# Side-chain substitutions in a minibinder against a clostridial dinitrogenase iron-molybdenum cofactor protein

A helical surface that mixes exposed aromatic and aliphatic side chains with charged ones poses a double chemical problem. A binder must displace water from the nonpolar groups while leaving the nearby charges either solvated or paired. The dinitrogenase iron-molybdenum cofactor protein from Clostridium presents such a surface, approached here with a helical minibinder of 76 residues.

Target sequence: MNYKVAFVSNDGKNVNENFETSRKLFIFEIKENIAEYLETRESSLCFEERGHNEKHMKTLLNLISDCKAIFVKNIGYMSLVFLKFNGIKAFETDYSISDVIEGILSSAFEI

Starting binder sequence: DEEIKKILEKMSKEELIKLFERLLKENFDEEEAREAIAYIRGIKDREELEEMLRMFISAIRDKYREKYGEGEEESQ

The predicted pose of the binder on its target:
Amino acid sequence: MNYKVAFVSNDGKNVNENFETSRKLFIFEIKENIAEYLETRESSLCFEERGHNEKHMKTLLNLISDCKAIFVKNIGYMSLVFLKFNGIKAFETDYSISDVIEGILSSAFEI
Amino acid sequence: DEEIKKILEKMSKEELIKLFERLLKENFDEEEAREAIAYIRGIKDREELEEMLRMFISAIRDKYREKYGEGEEESQ
Repeated sequence: MNYKVAFVSNDGKNVNENFETSRKLFIFEIKENIAEYLETRESSLCFEERGHNEKHMKTLLNLISDCKAIFVKNIGYMSLVFLKFNGIKAFETDYSISDVIEGILSSAFEI
Repeated sequence: DEEIKKILEKMSKEELIKLFERLLKENFDEEEAREAIAYIRGIKDREELEEMLRMFISAIRDKYREKYGEGEEESQ
């Protein structure tokens, strides 16, 4: 079973950014016991429009609509509710992306 | 949407909470709905509450439209 996961990061190495203010999302595809980097997606909204309105939330949801899970440093409760309504699991962590991927492949996360 | 906004802006905070609670109960299981309801009742700013409700209604409508609209009936 193949699925995608997203990591919110400013350096491509660590999960270190907040969901509501995120700009870069690093996308990986999970294929059984293999994880492959696919692409980096970026929010097209200007800085002033991030973090507090329907437009930004809709933009973020669209950017990860094909993902089964997203990993963030922190996330507001209502953002979690919206993600769950759209079938996307959210995990709060400050681990490196490679450590999280190891956890995914070892079934430490229920995705 | 502008139409949804016009309807919601005329409602009191109490009316907004009641509508939000109904929609949460219809779209989440009992425990999840209870937690979300407790959260929205803690929101003091009416405008913030209205905005969150608009976002949730929009999300419900998009999900409904995707399921039944345009002749594209495939769901995940």

Each step makes one or more substitutions in the working design, the best binder up to that point. All structures are models, and every effect on binding is predicted from them rather than measured.

## Step 1: F28Y and F56Y

Two binder phenylalanines each gain a hydroxyl: Phe28, a loop residue resting on target Val81 and Phe85, and Phe56, which meets target Phe82 and Phe85 from helix 4. The pair is predicted to diminish binding and is dropped. The variant cannot be placed reliably on the target, and this step alone cannot apportion the loss.

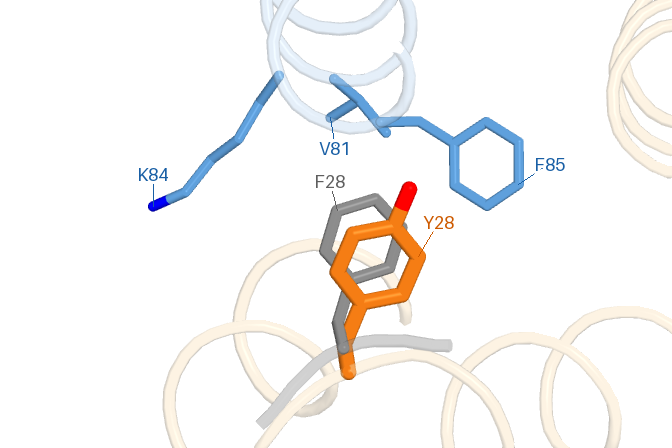
F28Y overlaid on the earlier design's pose, with the old side chain in gray, the new one in orange, and target Val81, Lys84 and Phe85 in blue. In every panel, a dashed line is a polar contact in that particular model; the description keeps to bonds found in a majority of the models.

## Step 2: F56H

Histidine replaces binder Phe56, whose ring lies against target Phe82 and Phe85. This is predicted to diminish binding, so phenylalanine stays. No dependable bound structure emerges, but a smaller, polar ring probably covers these aromatic residues less well and costs more to strip of water.

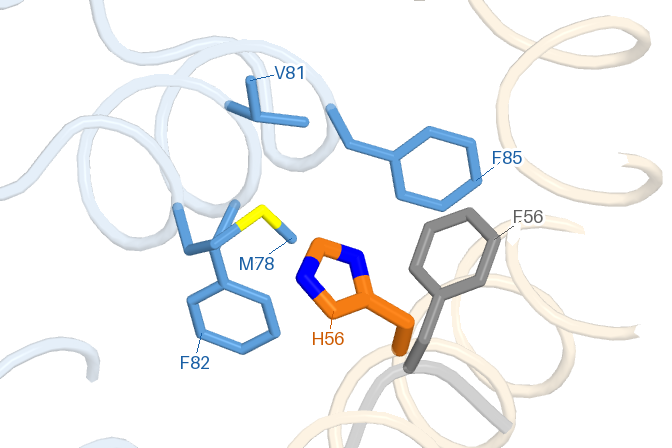
F56H with target Met78, Val81, Phe82 and Phe85.

## Step 3: F28Y

Binder Phe28, in contact with target Val81 and Phe85, now becomes tyrosine on its own. Predicted binding diminishes, and the substitution is discarded. The variant's placement is uncertain, though one plausible cause is that the hydroxyl enters nonpolar surroundings without a hydrogen-bonding partner.

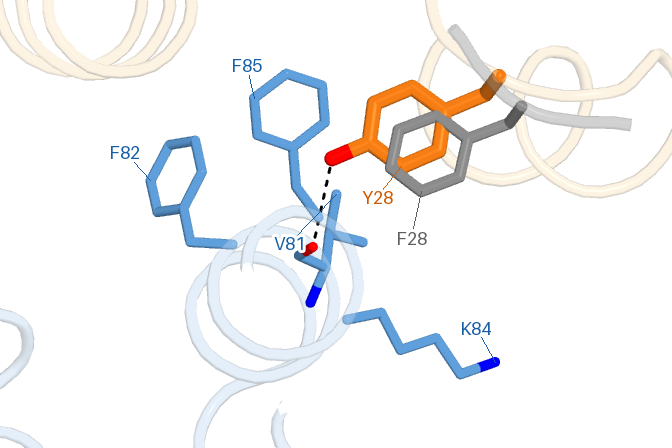
F28Y beside target Val81, Phe82, Lys84 and Phe85.

## Step 4: Y39K and S58T

Lysine replaces Tyr39 of binder helix 3, which leans on target Tyr77 and Met78, while threonine replaces Ser58 of helix 4, a hydrogen-bond partner of target Glu54. Together they are predicted to diminish binding, and neither is kept. The new contacts cannot be assigned. Losing the ring may matter, as may placing a β-branched residue in a helix.

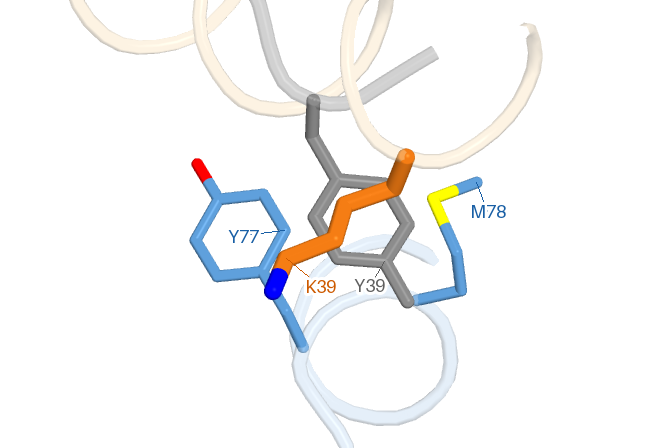
Y39K with target Tyr77 and Met78.

## Step 5: F56D and D62Y

Binder Phe56, the neighbor of target Phe82 and Phe85, becomes aspartate. Further along helix 4, Asp62, salt-bridged to target Lys58, becomes tyrosine. The prediction is diminished binding, so the working design stands. Without a trustworthy complex, both burial of a carboxylate and loss of the ion pair remain possible causes.

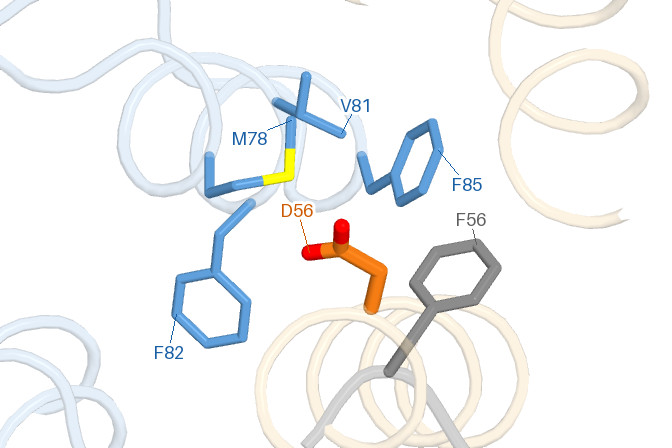
F56D with target Met78, Val81, Phe82 and Phe85.

## Step 6: F56Y

Here the sole substitution is tyrosine for binder Phe56, opposite target Phe82 and Phe85. It is predicted to diminish binding and is set aside. The bound geometry is again unresolved, but tyrosine, histidine and aspartate all add polarity, which suggests that this position needs a nonpolar side chain.

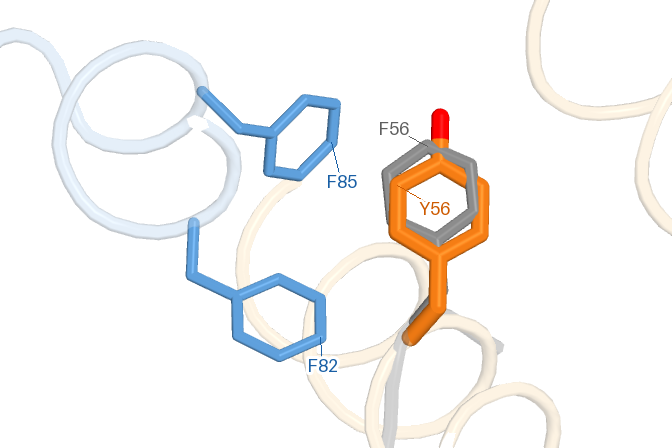
F56Y overlaid on the earlier design's pose, near target Phe82 and Phe85.

## Step 7: A59K

Ala59 of binder helix 4, whose methyl group touches target Phe85, becomes lysine. Modeled binding diminishes, leaving the starting sequence as the working design. No clear docking arrangement results; a long, charged side chain may be hard to accommodate where the helices approach closely.

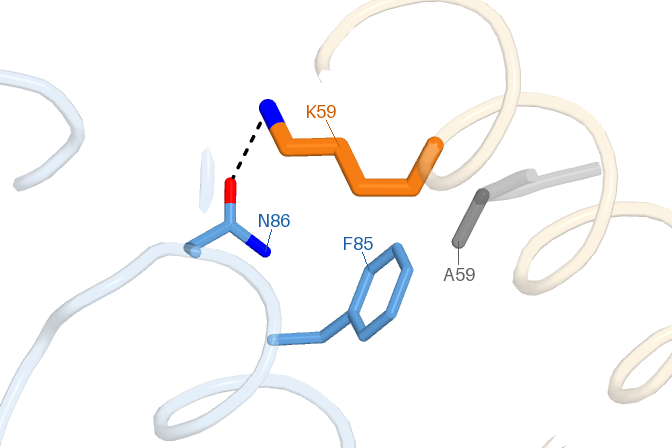
A59K beside target Phe85 and Asn86.

## Step 8: E32M

Methionine replaces Glu32 of binder helix 3, which lies along target Lys84 and forms a salt bridge with it. Predicted binding is essentially unchanged, and glutamate is retained. Met32 contacts target Val81 and Lys84, so added nonpolar contact may offset the lost charge pairing.

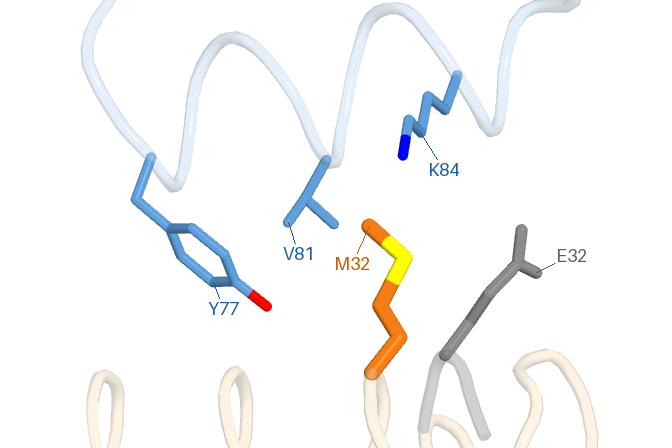
E32M with target Tyr77, Val81 and Lys84.

## Step 9: E32D and M52L

Binder Glu32, the partner of target Lys84, shortens to aspartate, and Met52, which meets target Met78 from helix 4, becomes leucine. The combination is predicted to boost binding greatly, and both enter the working design. Asp32 keeps the contact and salt bridge with target Lys84, and Leu52 still touches target Met78, so the pattern of contacts does not explain the gain. Less flexible side chains may lose less freedom on binding, but neither substitution can be credited separately.

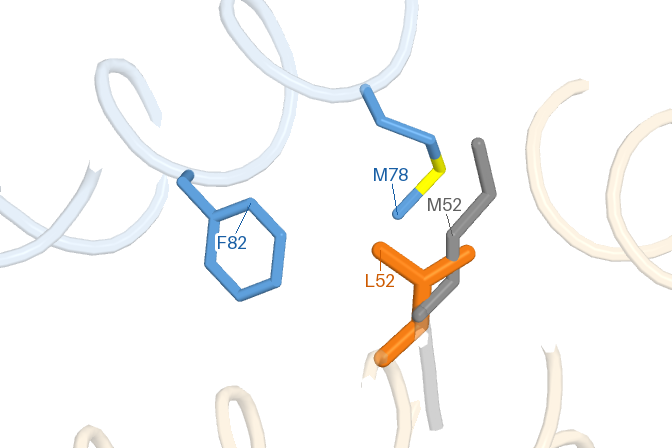
M52L with target Met78 and Phe82.

## Step 10: E51S

Serine replaces Glu51 of binder helix 4, which only grazes target His52, Asn53 and Glu54. This is predicted to boost binding and is carried forward. Ser51 makes just marginal contact with target Glu54, so the benefit more likely comes from removing a negative charge near that carboxylate.

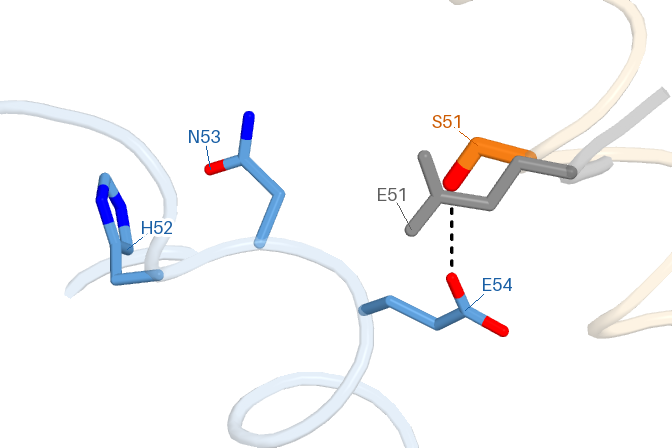
E51S near target His52, Asn53 and Glu54.

## Step 11: Y39M and S51Y

Binder Tyr39, resting on target Tyr77 and Met78, becomes methionine, while binder Ser51, at the fringe of target Glu54, becomes tyrosine. Predicted binding diminishes sharply, and both are discarded. The model offers no reliable placement. Removing a ring at position 39, crowding position 51, or both could be responsible.

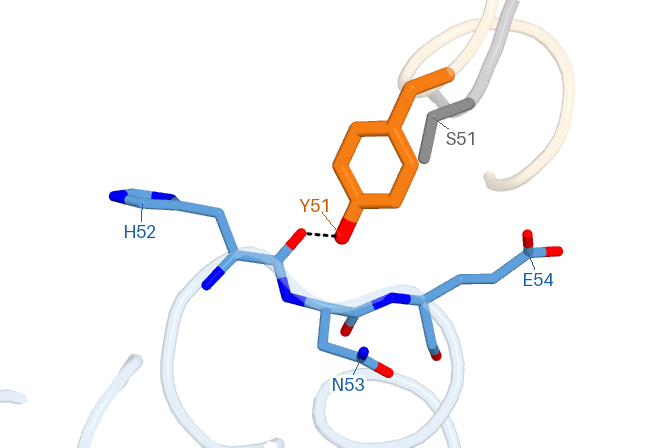
S51Y near target His52, Asn53 and Glu54.

## Step 12: L23I

Leu23 of binder helix 2, which has no persistent contact with the target, becomes its isomer isoleucine. A boost in binding is predicted, and the working design adopts it. Ile23 reaches target Phe85. Elsewhere, binder Ile40 and Phe56 gain contact with target Met78 and binder Ser51 settles against target Glu54, while binder Asp32 loses its packing against target Lys84 but keeps the salt bridge. The altered branching may reseat the binder on the nonpolar patch.

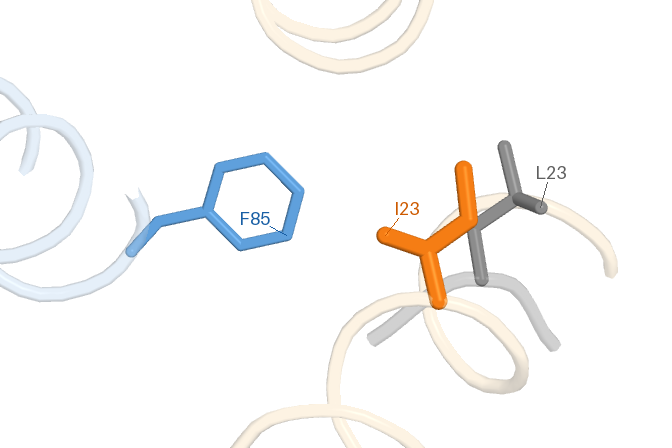
L23I with target Phe85.

## Step 13: Y39H and A59S

Histidine replaces binder Tyr39, next to target Tyr77 and Met78, and serine replaces binder Ala59, which by now touches target Phe82 and Phe85. Predicted binding stays about level, so neither is adopted. His39 preserves the tyrosine's contacts. Ser59 keeps target Phe82 and trades Phe85 for a hydrogen bond to target Asn86, while binder Ser51 loses its packing on target Glu54. These gains and losses may cancel.

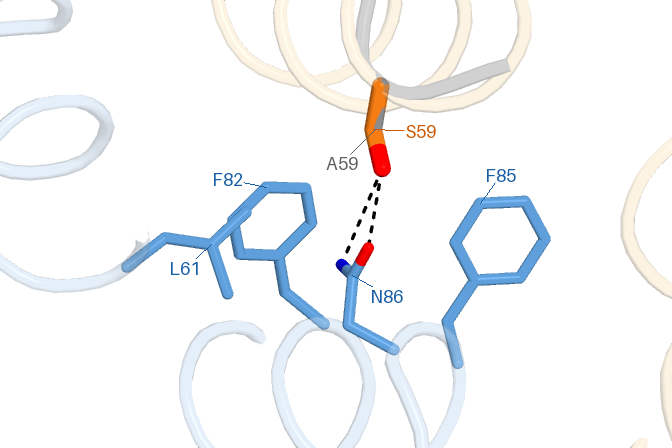
A59S with target Leu61, Phe82, Phe85 and Asn86.

## Step 14: K63L

Lys63 of binder helix 4, which hydrogen-bonds to the backbone of target Phe85 and lies against target Asn86, becomes leucine. The substitution is predicted to diminish binding, and lysine remains. Leu63 makes no lasting target contact, probably because it lacks both the reach and the donor group of lysine.

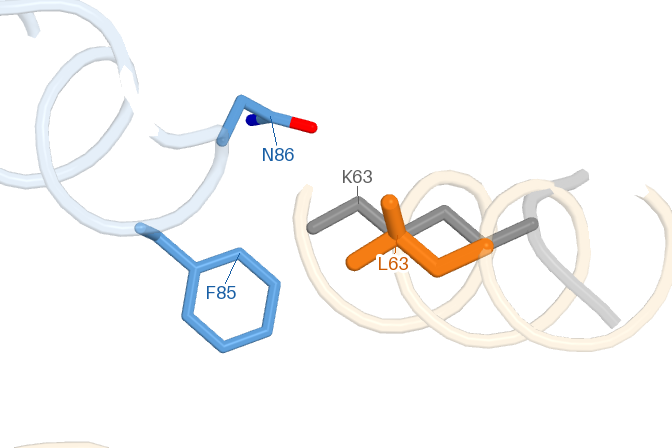
K63L beside target Phe85 and Asn86.

## Step 15: Y68E

Glutamate replaces Tyr68, a residue of binder helix 4 with no sustained target contact. Little change in binding is predicted, and tyrosine is kept. Glu68 likewise stays clear of the target, as expected for a position outside the interface.

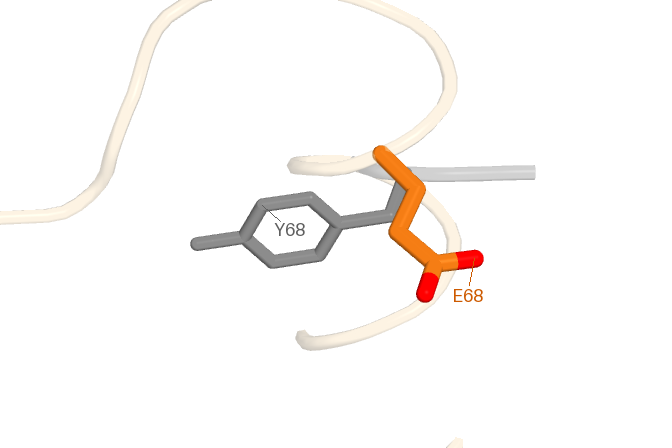
Y68E, with no target residue near enough to be drawn.

## Step 16: Y39H

Binder Tyr39, against target Tyr77 and Met78, becomes histidine with no accompanying substitution. Binding is predicted to hold steady, and the working design is left as it is. His39 retains these contacts, and binder Glu35 now also touches target Tyr77. A flat ring of either kind appears to suffice.

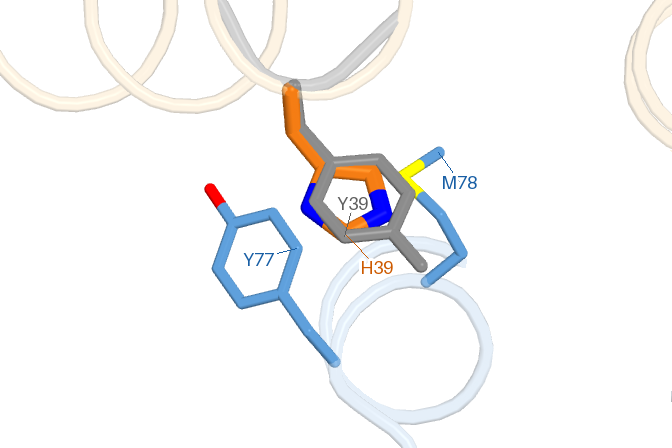
Y39H with target Tyr77 and Met78.

## The resulting design: L23I, E32D, E51S and M52L

The best design overall carries these four substitutions, which together are predicted to boost binding greatly over the start.

Final binder sequence: DEEIKKILEKMSKEELIKLFERILKENFDEEDAREAIAYIRGIKDREELESLLRMFISAIRDKYREKYGEGEEESQ

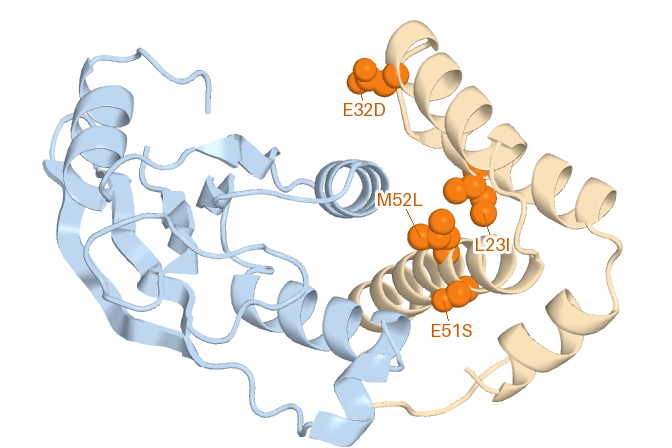
The whole final complex, with the target in pale blue, the binder in pale orange, and side chains that differ from the start as orange spheres.

## What the target asks of a binder

The predictions favor nonpolar cover for target Met78, Val81, Phe82 and Phe85. Binder Phe28 and Phe56 supply aromatic surface, and even an added hydroxyl on either is disfavored. Ile23, Ile40, Leu52, Met55 and Ile60 complete the binder's hydrophobic face. Binder position 59 suits a small residue, alanine or apparently serine, and position 39 accepts tyrosine or histidine against target Tyr77 and Met78.

Around the rim, the models favor complementary polar groups. Binder Asp32, Arg54 and Asp62 pair with target Lys84, Glu54 and Lys58, respectively, although the result with methionine suggests that charge at position 32 is dispensable. Binder Lys63 donates a hydrogen bond to the target backbone, and a small, neutral serine at position 51 is preferred to glutamate near target Glu54. On these predictions, a design should avoid polar groups at binder positions 28 and 56, a long charged residue at 59, leucine in place of the donor at 63, and negative charge or possibly bulk at 51.